Side-chain requirements of a minibinder against ISD11

The site considered here, on the protein ISD11 from Hanseniaspora, posed a problem of mixed chemistry. Its largely helical surface interleaved aromatic and aliphatic side chains with charged and polar ones, so a binder had to cover nonpolar groups without leaving buried polar groups unpaired. All structures and effects on binding described here were computed, not measured.

Target sequence: MSAAAKTVLNTSKHLNEQTISSLKASYMNNIQLFTNYNFREYFKRKYSKEFDTLHKEFIANDASAVNHYYKLTEELRLIKRQTIINQLYKFDELIVESK

Starting minibinder, 79 residues: DNIIEILVKELKSDIERLKKMASKIASQYLEDKLEELEKLVEKIIQSNSSEETKKLFKKARFVFLQALIKVWDYQDANN

The predicted pose of the binder on its target:
Amino acid sequence: MSAAAKTVLNTSKHLNEQTISSLKASYMNNIQLFTNYNFREYFKRKYSKEFDTLHKEFIANDASAVNHYYKLTEELRLIKRQTIINQLYKFDELIVESK
Amino acid sequence: DNIIEILVKELKSDIERLKKMASKIASQYLEDKLEELEKLVEKIIQSNSSEETKKLFKKARFVFLQALIKVWDYQDANN
Repeated sequence: MSAAAKTVLNTSKHLNEQTISSLKASYMNNIQLFTNYNFREYFKRKYSKEFDTLHKEFIANDASAVNHYYKLTEELRLIKRQTIINQLYKFDELIVESK
Repeated sequence: DNIIEILVKELKSDIERLKKMASKIASQYLEDKLEELEKLVEKIIQSNSSEETKKLFKKARFVFLQALIKVWDYQDANN
């Protein structure tokens, strides 16, 4: 491994064990808010695999880890929006008559 | 109301991201879902009532997730 590659990886403040763990927790906390079982289980499985992959890339000092982390950060915004919509969905069900 | 406006803006952004992800996938299912989403966004923008807006938004959210899951299933099958 070149010294330049080590220097580049060492300067990333956003990619470390703590930020990876925090991002995963954010995903799993939001995924648990989905009321639809199929969506909830799909996203749980998908992102469990994604974080296993990211962690392996990080430990191996793979250059792809940084891009993978940023991709997951952007996708978290998508997941958070879906949970807000899910709360709106539950609100509609509470208002609608059950006939 | 303010939360609905925020969610509509974010829905439009999410649809654009979905289109980019889907651009390499030849699927009539995805084309149909994306067309349905565009029509639903238009209806949400034109909606005159909070109740209609919530109903339309609920349907758009469901269709979006169906499409998103299809895109990711395609990506998984190609790995």

Each variant was made from the parent sequence, meaning the best design up to that point, and compared with it. Mutations always refer to the binder, and residues of ISD11 are identified as the target's.

(1) D14N/K58R/L65F removed a charge from helix 1 and enlarged two side chains on helix 3. The starting design had no reliable placement on the target, so the original contacts were unknown. The variant ranked worse. It could not be placed either, leaving the cause open.

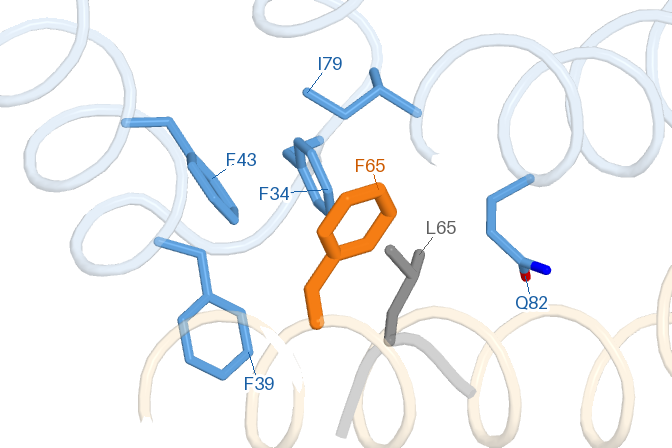
Position 65 in L65F, with the old side chain gray, the new one orange, and target F34, F39, F43, I79 and Q82 blue. Throughout, dashed lines are the polar contacts of just the one model drawn; the text goes by what most predictions agree on, which may be fewer bonds.

(2) F62G/L65E replaced two hydrophobic residues of helix 3, neither with known partners. The predicted effect was negative. No dependable binding mode emerged, although the loss of nonpolar surface and glycine's low helix propensity were plausible costs.

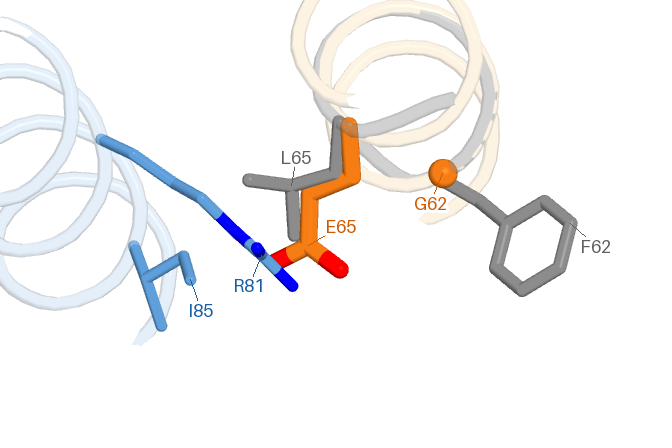
L65E and F62G near target R81 and I85, with the old binder laid onto the new pose.

(3) E10I/D14E exchanged one acid on helix 1 for a branched hydrocarbon and lengthened another, both at positions with undefined contacts. Computed binding went down. The geometry stayed too uncertain to suggest why.

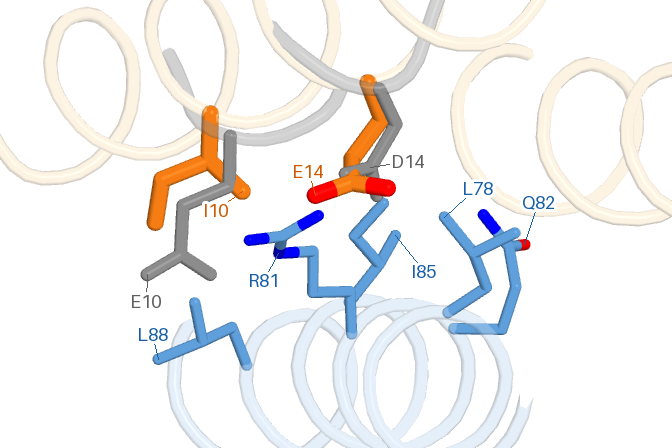
D14E and E10I near target L78, R81, Q82, I85 and L88, with the old binder superposed on the new pose.

(4) D14E/L68V lengthened the same aspartate and shortened a helix 3 leucine, again without established partners. This variant ranked worse and remained unplaced, so the starting design was still the parent sequence.

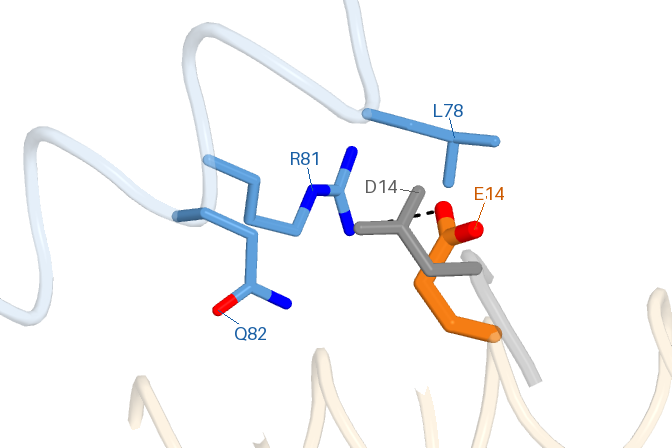
D14E beside target L78, R81 and Q82.

(5) I3M/W72H altered helices 1 and 3 at residues whose contacts could not be assigned. The modelled interaction became far stronger, and the variant became the parent sequence. In the now defined complex, H72 lay against target Y42 and K46, whereas M3 made no persistent contact. The smaller, more polar ring may have fitted where tryptophan could not, though the two mutations were not tested separately.

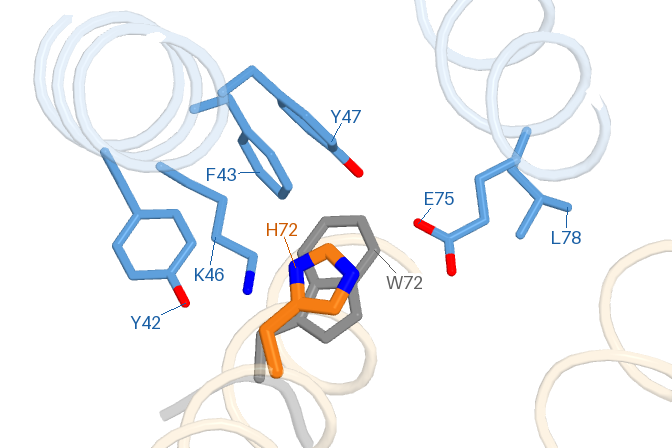
W72H among target Y42, F43, K46 and Y47.

(6) K58E/F64Y changed a lysine that grazed target I85, N86 and Y89 and a phenylalanine resting on target Q82. Computed binding fell sharply. E58 only brushed target Y89 and Y64 stayed on target Q82, while binder F57 moved from target I85 to Y89 and binder L65 lost target F34. Charge reversal near the target's D92 loop, or a poorly accommodated hydroxyl, could have been responsible.

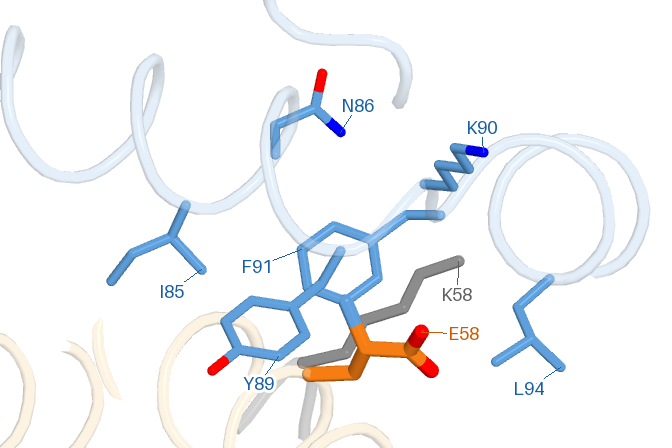
K58E with target I85, N86, Y89, K90 and F91.

(7) R17Q/K55Q/K58R replaced an arginine that formed a salt bridge with target E74 but lay near the like-charged target R77, a lysine without steady contacts, and the loosely engaged K58. The variant ranked better and was carried forward. Q17 retained a hydrogen bond to the target E74 backbone and contact with target L78, and added a hydrogen bond to target R77. R58 settled against target Y89, and binder E10 gained a salt bridge to target R81. Turning a repulsion into a hydrogen bond probably helped, as may the closer packing at position 58.

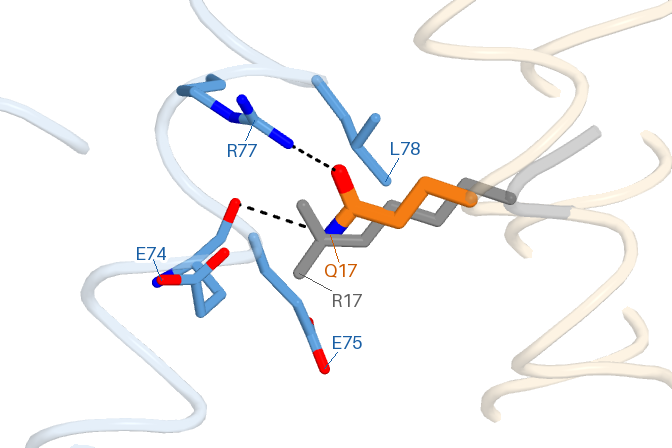
R17Q facing target E74, E75, R77 and L78.

(8) R58A/L65M/L68A changed the arginine on target Y89, a leucine nestled among target F34, F39, F43 and Q82, and another on target F43. The predicted effect was strongly negative, and the binder could no longer be placed reliably. The two truncations to alanine presumably removed useful packing, but the share due to methionine was unclear.

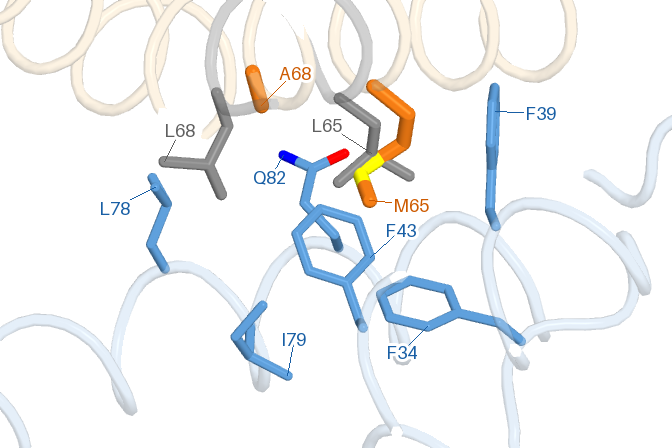
L65M and L68A with target F34, F39, F43 and Q82.

(9) In D14E/K54L/L68F, the original aspartate had paired with target R81 and touched L78, the lysine had paired with target D92 and touched Y89, and the leucine had met target F43. The variant ranked far worse and lost its defined binding mode. Larger side chains at 14 and 68 may have crowded the interface, while leucine at 54 could not form an ion pair.

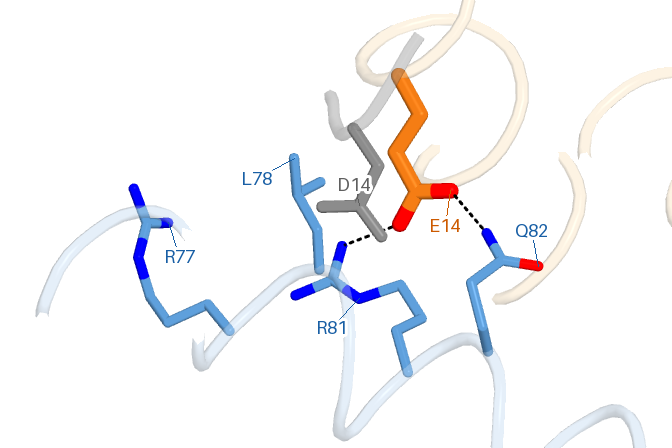
D14E alongside target R77, L78, R81 and Q82.

(10) K54V/H72V replaced the lysine paired with target D92 and the histidine that contacted target Y42 and K46 and hydrogen-bonded to target Y47. The modelled interaction became much weaker, with no trustworthy geometry. Valine could supply neither polar interaction, and its β-branching may also have destabilized helix 3.

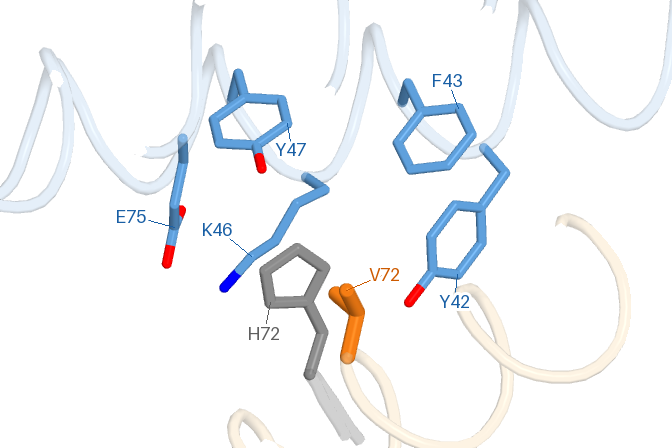
H72V near target Y42, F43, K46 and Y47.

(11) E10I/H72L substituted hydrocarbons for the glutamate bridged to target R81 and the histidine bonded to target Y47. Together they were predicted to diminish binding greatly. I10 still touched target R81, without the charge pairing, and L72 retained only target K46. As with valine, the result was consistent with a need for a hydrogen-bonding ring at 72, although the lost salt bridge may have contributed.

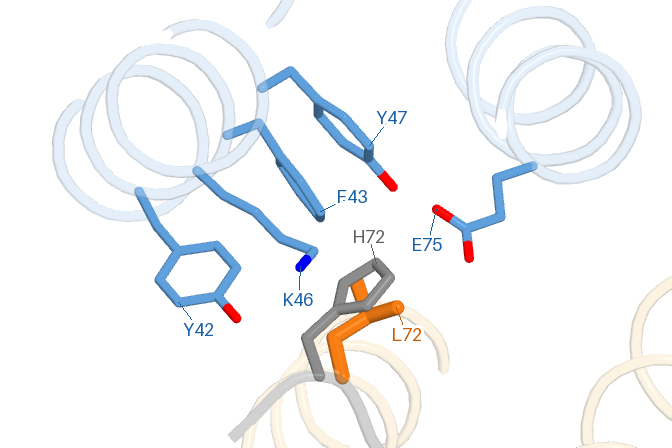
H72L beside target Y42, F43, K46 and Y47.

(12) Q28E/R58K/R61T affected a helix 2 glutamine without steady contacts, the arginine on target Y89, and an arginine that lay on target I85 and hydrogen-bonded to N86. Computed binding dropped steeply. K58 kept target Y89 and T61 hydrogen-bonded to target Q82, but binder K54 lost its salt bridge to target D92. That loss, or threonine's poor fit to a helix, may have outweighed the new bond.

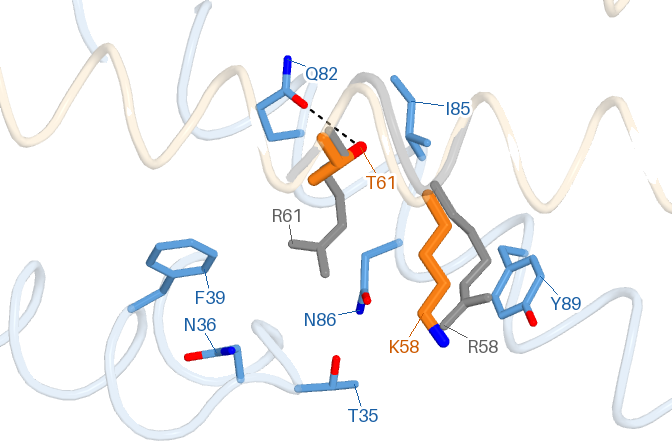
R61T and R58K with target Q82, I85, N86 and Y89.

(13) Q17K/R58K put lysines in place of the glutamine bonded to target E74 and R77 and the arginine on target Y89. The variant ranked worse. The binder shifted, K17 kept only target L78, and K58 had no lasting partner. A positive charge near target R77 was probably unfavorable, and lysine seemed a poor substitute for arginine's flat guanidinium group against the tyrosine.

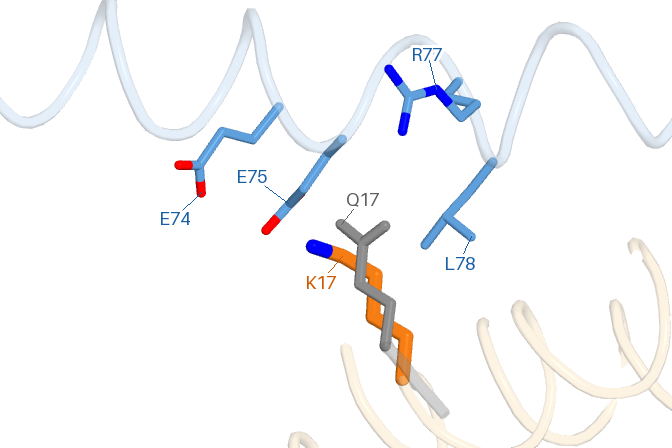
Q17K opposite target E74, E75, R77 and L78.

(14) F62V/D73Y shrank a phenylalanine lying on target F39 and replaced an aspartate hydrogen-bonded to target Y42. The modelled interaction weakened. Both new residues touched the same partners, but the bond from position 73 was gone, as was the salt bridge from binder E10 to target R81. Packing by Y73 apparently did not compensate for these losses and the smaller surface at 62.

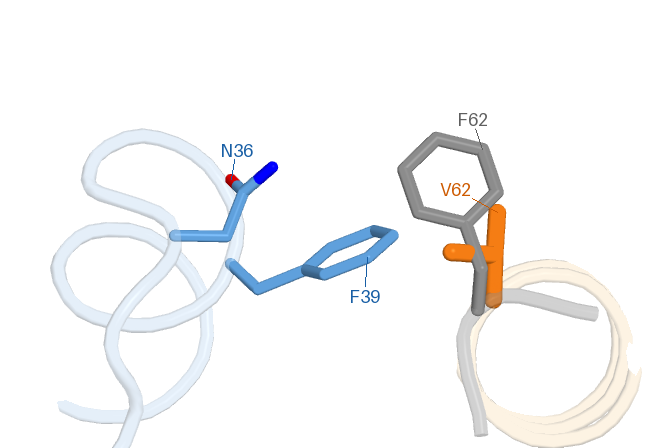
F62V next to target N36 and F39.

(15) F62S/D73E/D76A changed the same partners of target F39 and Y42, along with an aspartate that paired with target K46 while lying near target E50. The variant ranked far worse. In a shifted pose, S62 and E73 only skimmed their partners, and A76 had none. Any relief of repulsion from target E50 was probably outweighed by lost aromatic packing and polar bonds.

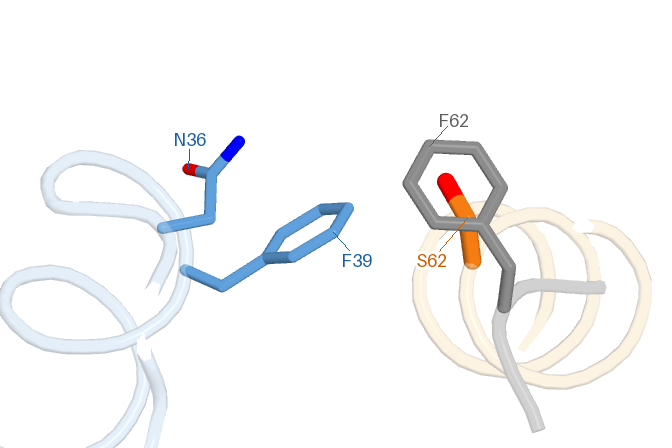
F62S next to target N36 and F39.

(16) I4V/R61N shortened an isoleucine that grazed target Y89 and the arginine engaged with target I85 and N86. The pair was predicted to boost binding, and this variant became the parent sequence. N61 stayed against target I85 and hydrogen-bonded to both the side chain and backbone of target Q82, while binder H72 gained target F43. V4 remained marginal, suggesting, without proving, that the compact amide at 61 mattered more.

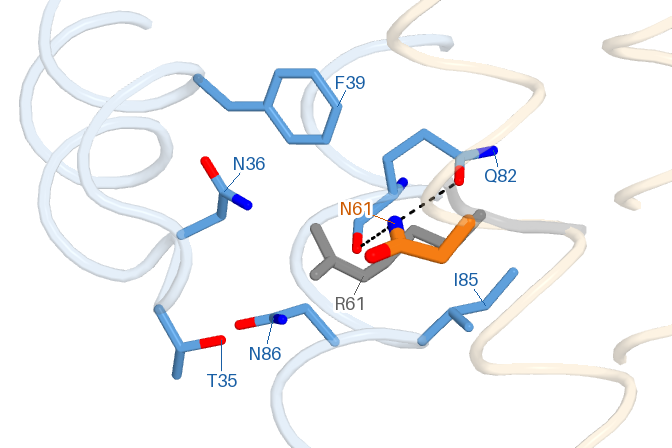
R61N among target F39, Q82, I85 and N86.

(17) E10F/L30M/K70R replaced the glutamate paired with target R81 and two residues, on helices 2 and 3, without persistent contacts. Computed binding was essentially unchanged, and the parent sequence was kept. F10 lay across target R81 and I84, binder L11 reached target I85, and the hydrogen bond from binder Q17 moved from target R77 to R81. New packing may have offset the loss of salt bridges at position 10 and between binder R58 and target D92.

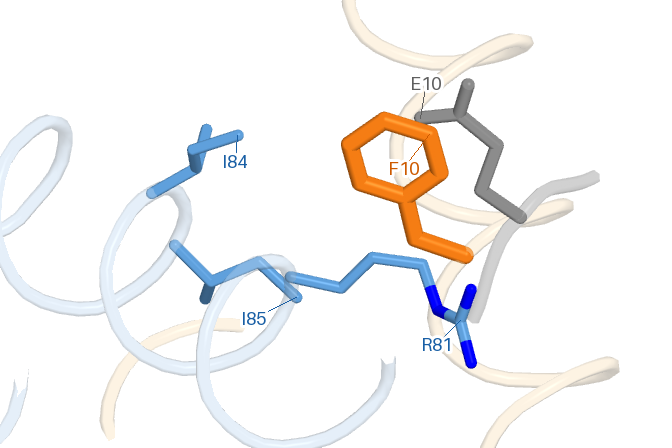
E10F with target R81, I84 and I85.

(18) Q17E/M21L/F57L altered the glutamine bonded to target E74 and R77, a methionine on target E75 and L78, and a phenylalanine on target I85 and Y89. The predicted effect was large and negative. E17 lost both hydrogen bonds, L21 scarcely reached target L78, and L57 only brushed target I85. A carboxylate cannot donate a hydrogen bond to a backbone carbonyl, and the leucines probably lacked the reach of the residues they replaced.

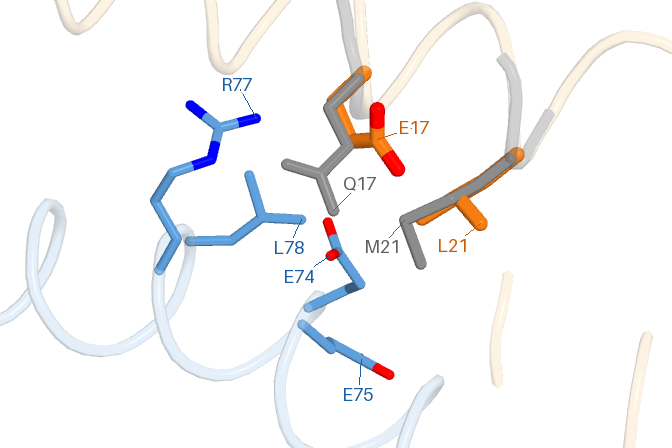
Q17E and M21L facing target E74, E75, R77 and L78.

The best design overall was variant 16, which carried I3M/I4V/R17Q/K55Q/K58R/R61N/W72H. It ranked far better than the start and had a confidently predicted interface.

Final sequence: DNMVEILVKELKSDIEQLKKMASKIASQYLEDKLEELEKLVEKIIQSNSSEETKQLFRKANFVFLQALIKVHDYQDANN

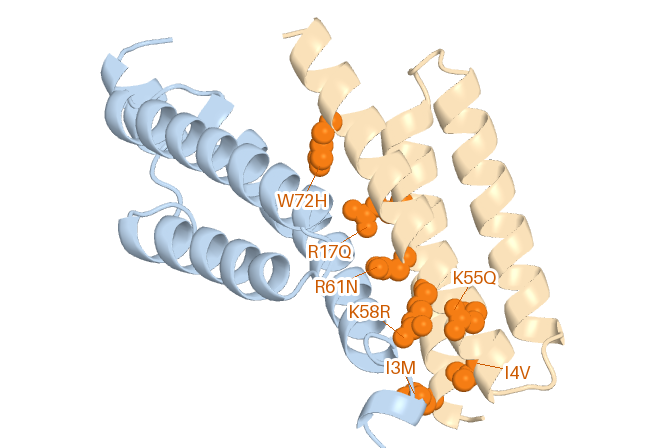
The final complex, with the target pale blue, the binder pale orange, and side chains that differ from the start as orange spheres.

Taken together, the predictions favored a hydrophobic face on helix 3 bordered by well-matched polar groups, although every variant combined mutations and single-residue preferences remained inferences. Binder F62, L65, L68 and I69 covered the target's F34, F39 and F43 cluster, F64 met target L78 and Q82, and F57 spanned target I85 and Y89. Around this core, the preferred residues were histidine at 72 for target Y42, K46 and Y47, asparagine at 61 for target Q82, arginine at 58 for target Y89 and D92, and aspartates at 73 and 76 for target Y42 and K46.

On helix 1, the predictions favored a neutral amide at 17 between target E74 and R77, methionine at 21 against target E75 and L78, and aspartate at 14 for target R81, while position 10 appeared to accept glutamate or phenylalanine. They argued against a charge of either sign at 17, an aliphatic residue or tryptophan at 72, replacing the arginine at 58, and shrinking the hydrophobic side chains of helix 3.